# Side-chain swaps in a minibinder against a DUF1876 domain

The target was a DUF1876 domain-containing protein from Micromonospora.

Target sequence: MGKTWGVAVEYQGVPVEYPEDGSIDERVELASMTVDGESKTRITASVAAETEEQAREIGAAGIAELARSLRLPAEPVRVLVTD

Starting binder sequence: PKVEELPLEPGEYIVEGPVDGKKLVRLNVVFLRDKDGRANIVTRVKRLREMKDAHEVSEEIADYAKSKGFRPIIVVYVTKSEEEFKKRLKEIIQ

Computed backbone of the complex, before any changes:
């Protein structure tokens, strides 16, 4: 098992589609920010992993799946990992 | 209150407004100033489906704020954790 990591992935834009279920996992936070018509969205997940690299892989994959369902761009602008 | 009655001072407000001209939405809106002097219009919703309403109301507030000389930033959080939301608010100020 290992430790808990915070994995955040940033995307250009805001969600375009909002699933009807709509309920967000307690381990996930989503925030969008709009400044002068420019928007970014950050999705953060708590991930259990032994290493930072493992956490990044697990978190980024899960976050990418959610981002796709929200019609965010496939290519993220940034991936961050914190402990 | 309605958007045009907001004092645009730092604080928490309950803002009510129609969405798509059909349904009334009540949102807790936090108005903050960050360290860069920008005016943050911050909302939290617990479900993704509420995010559209939050954005629409926030854009209306942002337009009003801009008309009053503020440089608005719209921030919408989707989280079930009130503690995480309060933590994020502190990060905006710092």
């Amino acid at each position: 098992m290992g430790k808990t990591w915070g994995v955040a992935v940033e995307y250009q834009g805001v969600p375009v589609e909002y699933p009807e279920d709509g309920s967000i996992d307690e381990r996930v936070e989503l925030a969008s920010m709009t400044v002068d018509g420019e928007s970014k969205t950050r999705i953060t997940a708590s991930v259990a992993a032994e290493t930072e690299e493992q956490a990044r892989e697990i978190g980024a994959a899960g976050i990418a799946e959610l981002a796709r369902s929200l019609r965010l761009p496939a290519e993220p602008v940034r991936v961050l990992v914190t402990d | 209150p309605k958007v045009e009655e907001l004092p645009l001072e730092p604080g928490e407000y309950i803002v009510e407004g129609p969405v798509d001209g059909k349904k009334l939405v009540r949102l807790n809106v936090v108005f903050l100033r960050d360290k860069d002097g920008r005016a943050n219009i911050v909302t939290r919703v617990k479900r993704l489906r509420e995010m559209k309403d939050a954005h629409e109301v926030s854009e209306e507030i942002a337009d009003y704020a801009k008309s009053k000389g503020f440089r608005p930033i719209i921030v919408v959080y989707v989280t079930k954790s009130e503690e995480e939301f309060k933590k994020r608010l502190k990060e905006i100020i710092q």

All structures and all changes in binding described here were predicted by computation, and none was checked by measurement.

## 1. V75→R, E84→S

The swaps V75→R and E84→S were predicted to boost binding over the starting design. In the binder's fourth strand, arginine packed against target M33 as valine had. In its second helix, E84 had sat near the like-charged target E29, whereas serine hydrogen-bonded to it. Relief of that repulsion may have helped, although neither swap was tested alone. This variant became the baseline.

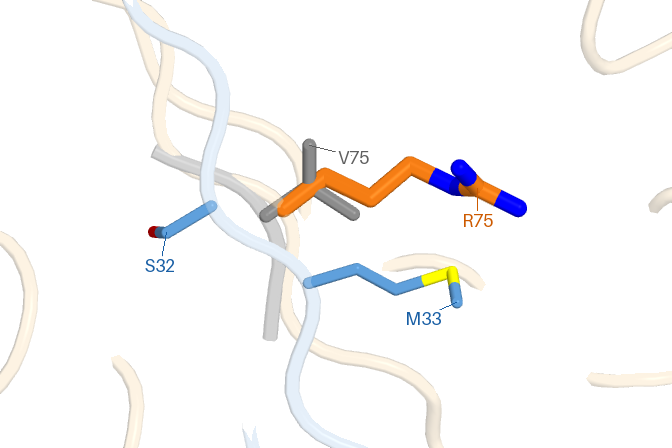
V75→R beside target S32 and M33, with the old side chain in gray, the new one in orange and target residues in blue. Only one of the repeated predictions is pictured each time, with dashes for its possible hydrogen bonds; the text counts only contacts that most of the models share.

## 2. R38→L, R75→Q, Y77→E

With R38→L, R75→Q and Y77→E, the binder was far less likely to bind, by the model. No reliable pose emerged. In the baseline, R38 had grazed target V35 and D36, R75 had rested on target M33, and Y77 on target A31. Glutamate is a poor partner for an alanine methyl group, but the cause remained uncertain.

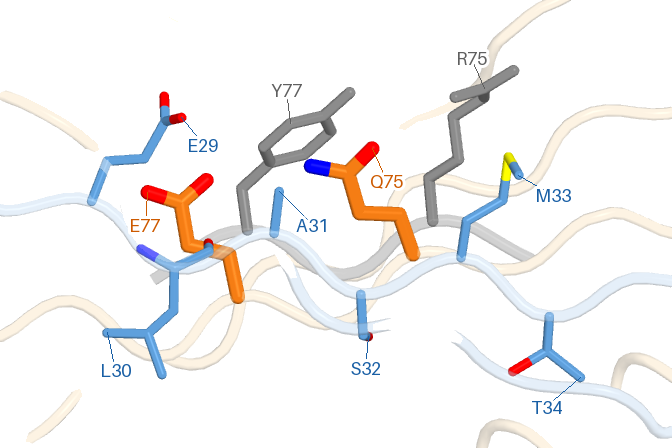
R75→Q and Y77→E near target E29 to T34, with the variant overlaid on the baseline pose.

## 3. R38→H, V76→M, V78→E

The combination R38→H, V76→M and V78→E underperformed badly in silico. Positions 76 and 78 of the fourth strand kept their backbone hydrogen bonds to target S32 and L30. However, E78 lost valine's side-chain contact with target L30 while still touching I24, and H38 made no lasting contact. A carboxylate probably suited this nonpolar patch poorly.

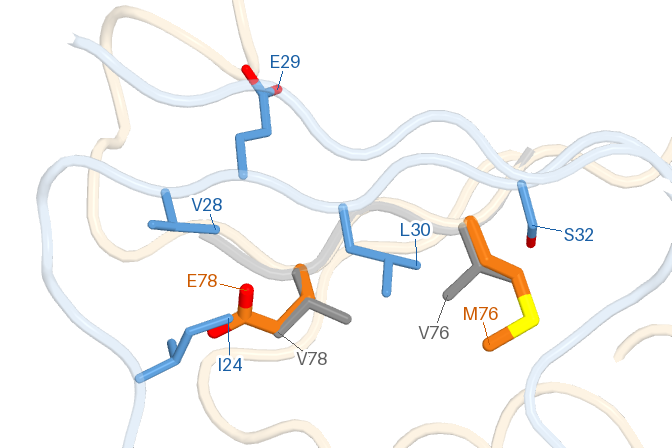
V78→E and V76→M with target I24, V28, E29, L30 and S32.

## 4. R75→M, T79→P

Together, R75→M and T79→P were predicted to diminish binding sharply. Methionine still lay against target M33, but proline only brushed target E29, where threonine had packed. In the binder's first helix, L48 exchanged target P19 and L70 for I24. Proline restricts the backbone and may have distorted the end of the fourth strand.

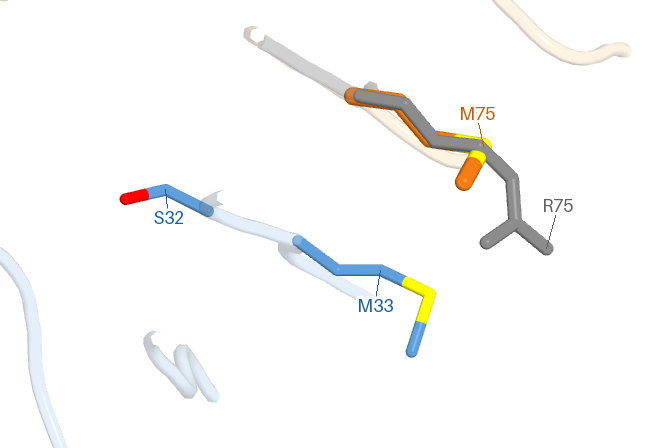
R75→M beside target S32 and M33.

## 5. P72→L, I73→E, R88→A

A variant carrying P72→L, I73→E and R88→A was predicted to bind much worse. I73 had covered target M33 and V35; glutamate kept V35 and hydrogen-bonded to the D36 backbone, but left M33. A88 gave up arginine's salt bridge to target E29, and L72 lost proline's faint contact with target T34. The new polar bonds apparently did not offset these losses.

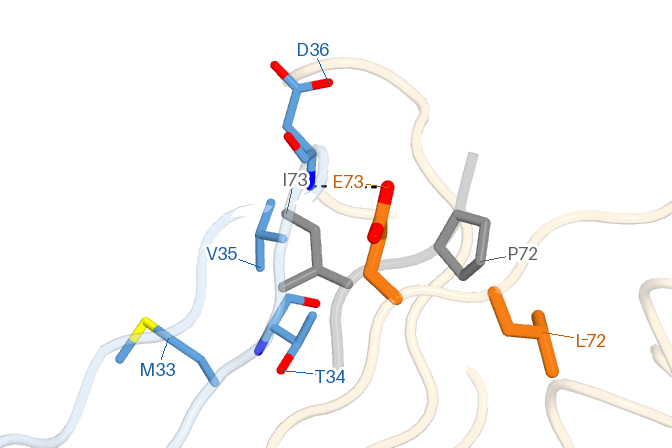
I73→E and P72→L with target M33 to D36.

## 6. L48→D, E59→D, I74→Y

The swaps L48→D, E59→D and I74→Y fell far short of the baseline in silico. L48 had nestled among target P19, G22, L30 and L70. Aspartate touched only G22 and lost the backbone hydrogen bond to it, so a short, charged side chain seemed ill suited to this pocket. Y74 added packing on target T34, while D59 lost a marginal contact there.

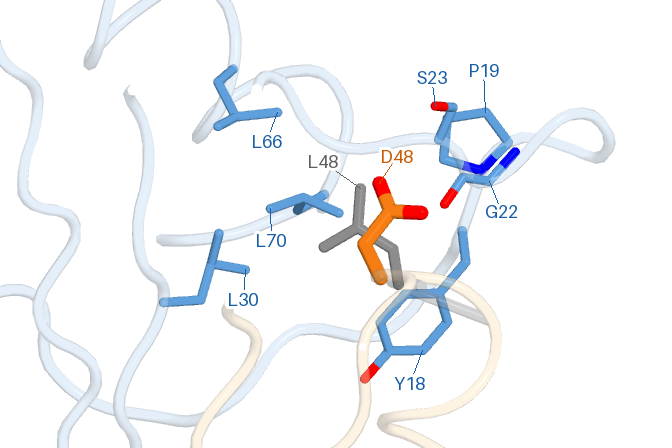
L48→D among target Y18, P19, G22, S23, L30, L66 and L70.

## 7. E59→P, R75→N, K80→I

After E59→P, R75→N and K80→I, the model rated binding far less likely. It could not place the binder with confidence. The loop residue K80 had hydrogen-bonded to the backbone of target I24, which an isoleucine side chain cannot do, and R75 had packed on target M33. Proline at 59 may also have disrupted the first helix.

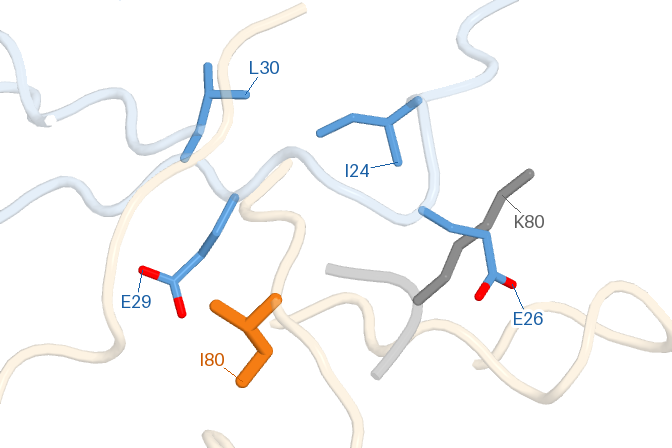
K80→I near target I24, E26, E29 and L30, with the variant overlaid on the baseline pose.

## 8. H55→L, Y77→F, S84→G

With H55→L, Y77→F and S84→G, the binder outperformed the baseline in silico. Position 55, in the first helix, traded a hydrogen bond with target T34 for nonpolar contact with target V14. F77 stayed on target A31, and G84 gave up serine's bond to target E29 without restoring a negative charge. The added nonpolar packing may have helped, but was not isolated. All three swaps were carried into the new baseline.

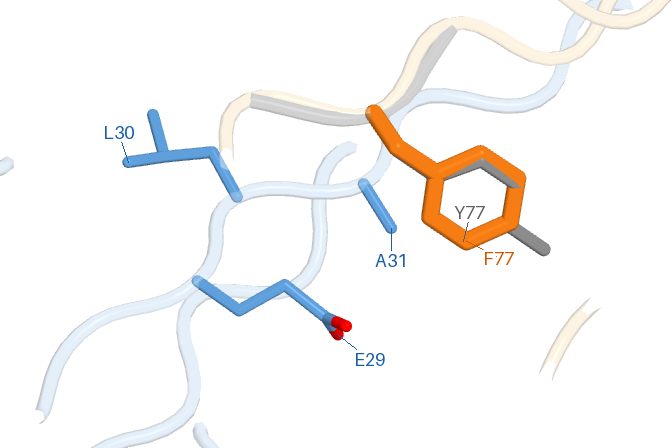
Y77→F beside target E29, L30 and A31.

## 9. I73→V, F77→I, V78→I

The swaps I73→V, F77→I and V78→I were predicted to diminish binding greatly. V73 and I78 kept their predecessors' partners, but I77 touched target E29 instead of A31. Binder L48 also lost target L30, and binder T79 lost target E29. An aromatic ring may cover the small A31 better than a branched side chain does.

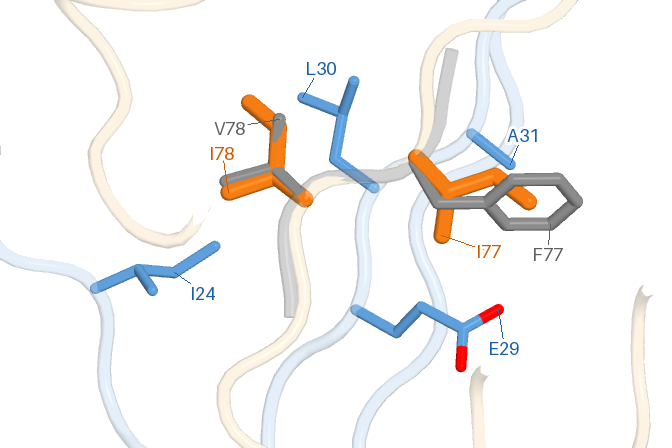
V78→I and F77→I with target I24, E29, L30 and A31.

## 10. I73→K, I74→V, V78→L

Combining I73→K, I74→V and V78→L gave a binder predicted to bind worse. All three strand positions kept their contacts, so these did not explain the result. Elsewhere, binder M51 replaced L48 against target L30 and left target P15. The larger leucine at 78 may have crowded this region.

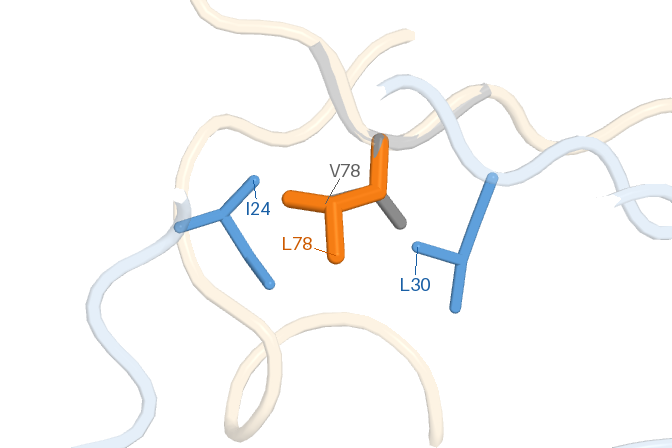
V78→L beside target I24 and L30.

## 11. K52→D, R75→P

The pair K52→D and R75→P underperformed in silico by a wide margin. D52, in the first helix, still touched target Y18. P75 only skimmed target S32 and M33, where arginine had packed against M33. Proline fits poorly within a β-strand and probably disturbed its pairing with the target.

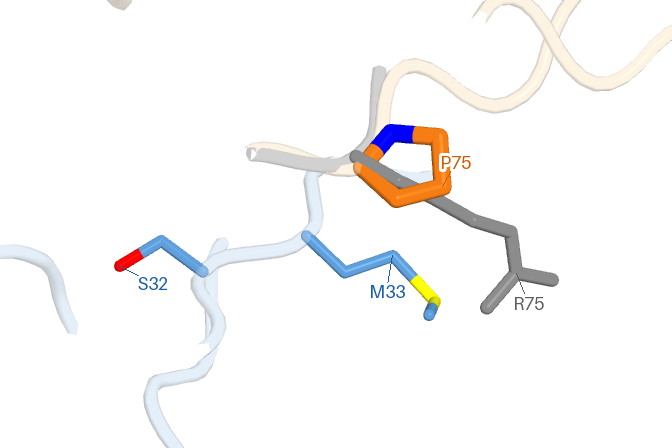
R75→P beside target S32 and M33.

## 12. R38→L, R75→M

R38→L with R75→M made binding much less likely, by the model. No dependable complex was obtained. In the current baseline, R38 in the third strand formed a salt bridge with target D36, which leucine cannot make, and R75 lay on target M33. Removing both positive charges may have been costly against this acidic target.

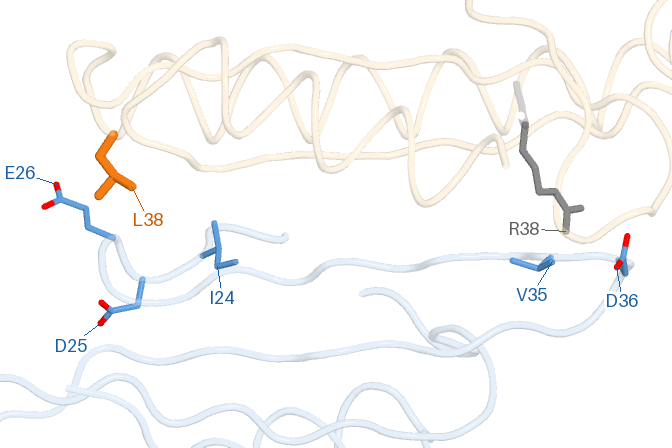
R38→L with target I24, D25, E26, V35 and D36, the variant being overlaid on the baseline pose.

## 13. R49→H, K52→L, I74→Q

Binding was predicted to be far worse with R49→H, K52→L and I74→Q. The binder's placement was again uncertain. In the baseline, R49 had hydrogen-bonded to the backbone of target E20, K52 had leaned on target Y18, and I74 had paired with the backbone of target T34. The shorter, less positive helix residues may have suited the acidic target loop less well.

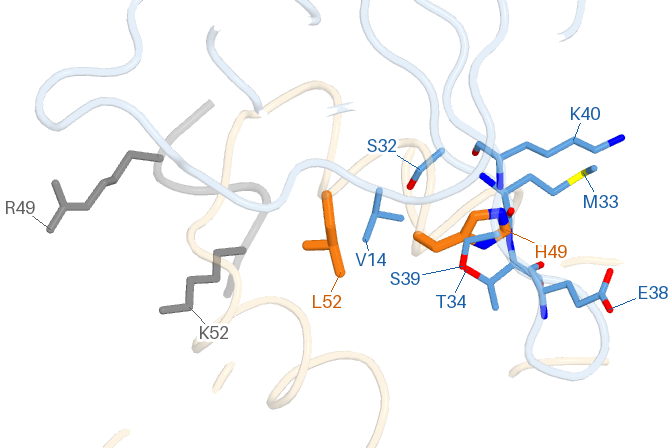
R49→H and K52→L with target V14, S32 to T34 and E38 to K40, the variant being overlaid on the baseline pose.

## 14. F31→I, F77→Y

The swaps F31→I and F77→Y left predicted binding about the same. Binder position 31, in the second strand, made no persistent target contact with either residue. Tyrosine covered target A31 as phenylalanine had, suggesting that the hydroxyl mattered little. Neither swap was retained.

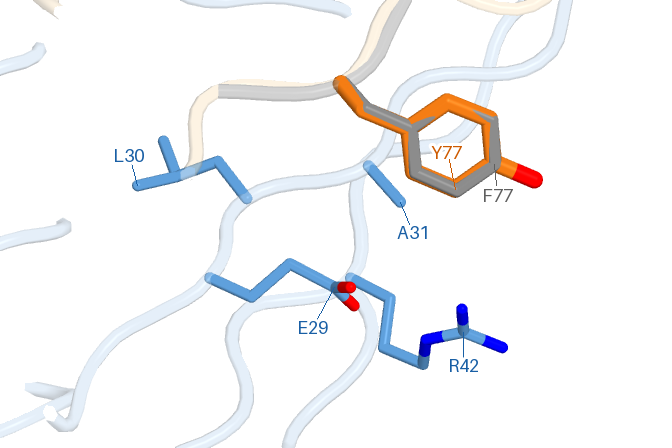
F77→Y with target E29, L30, A31 and R42.

## 15. L48→K, R88→I

L48→K and R88→I were predicted to diminish binding substantially. Lysine kept target P19 and G22 and reached I24 and the S23 backbone, but abandoned L30 and L70. I88 hardly touched target E29, so the salt bridge disappeared. As with aspartate, a charged residue at 48 lost both target leucines, consistent with a preference for a nonpolar side chain.

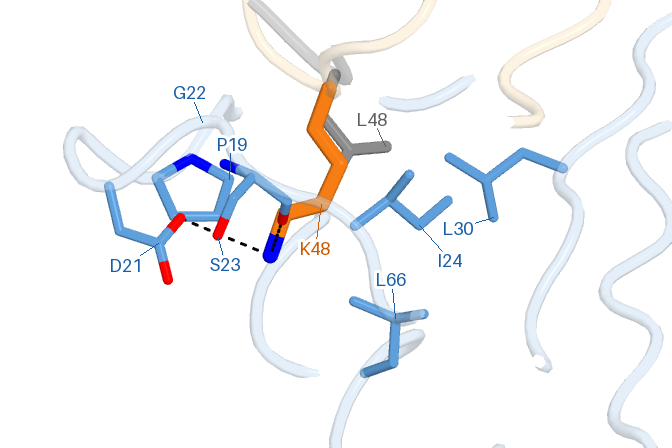
L48→K among target P19, D21, G22, S23, I24, L30 and L66.

## 16. M51→T, V76→Y

The variant with M51→T and V76→Y underperformed heavily in silico. In the first helix, methionine had spanned target P15 and Y18, whereas the shorter threonine reached only Y18. Y76 kept its backbone bond and added packing on target L30 and S32, but binder L48 lost L30. The ring may have displaced existing packing.

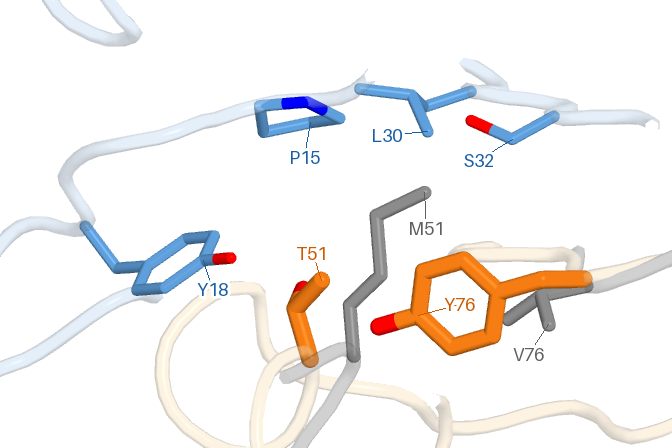
V76→Y and M51→T with target P15, Y18, L30 and S32.

## 17. M51→I, P72→S, V76→F

With M51→I, P72→S and V76→F, the binder was less likely to bind, by the model. I51 preserved contact with target P15 and Y18, and S72 remained at the fringe of target T34. F76 packed on target L30 and S32, while binder L48 lost target L30 and L70. This again suggested that a ring at 76 competed for space.

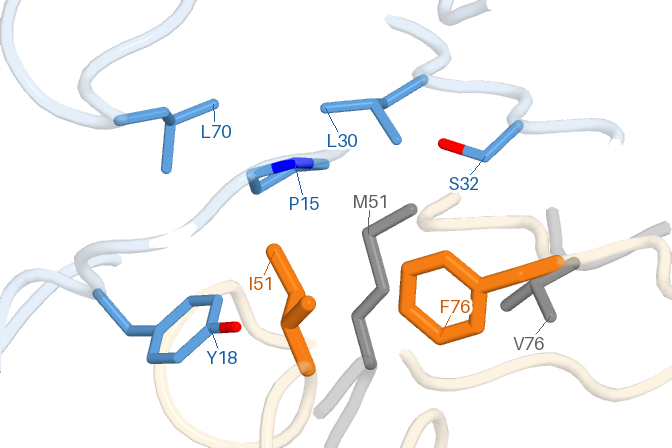
V76→F and M51→I with target P15, Y18, L30, S32 and L70.

## Final design

The best design came from trial 8 and differed from the start by H55→L, V75→R, Y77→F and E84→G. It was predicted to bind far better than the starting binder, with a confidently modelled interface.

Final binder sequence: PKVEELPLEPGEYIVEGPVDGKKLVRLNVVFLRDKDGRANIVTRVKRLREMKDALEVSEEIADYAKSKGFRPIIRVFVTKSEEGFKKRLKEIIQ

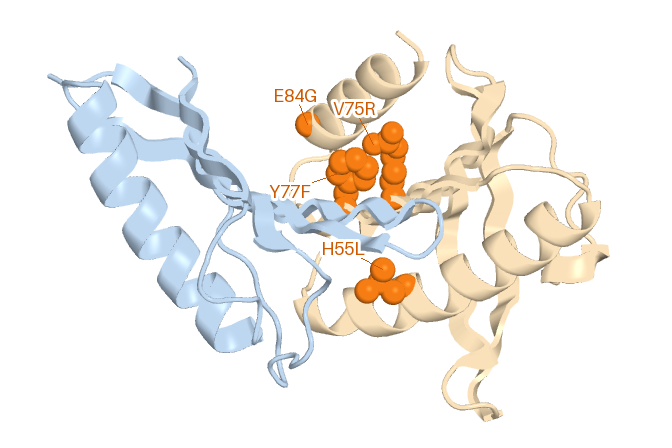
The final complex, with the target in pale blue, the binder in pale orange and side chains that differ from the start as orange spheres.

## What the predictions favored

Because swaps were tested in groups, the preferences at individual positions are inferences. The predictions favored an intact fourth strand, with binder I74, V76 and V78 bonded through their backbones to target T34, S32 and L30. Compact valines suited 76 and 78. Isoleucine at 73 covered target M33 and V35, arginine at 75 lay along M33, and either phenylalanine or tyrosine at 77 covered A31.

In the first helix, the predictions favored nonpolar side chains: L48 among target P19, G22, L30 and L70, M51 across target P15 and Y18, and L55 on target V14. Positive residues ringed this core. Binder R38 and R88 formed salt bridges with target D36 and E29, R49 and K80 bonded to the backbones of target E20 and I24, and K52 rested on target Y18.

The features to avoid, by the model, were proline at binder positions 75 or 79, charge at 48, 73 or 78, larger side chains at 76 or 78, loss of the surrounding positive residues, and an acidic residue at 84 next to target E29.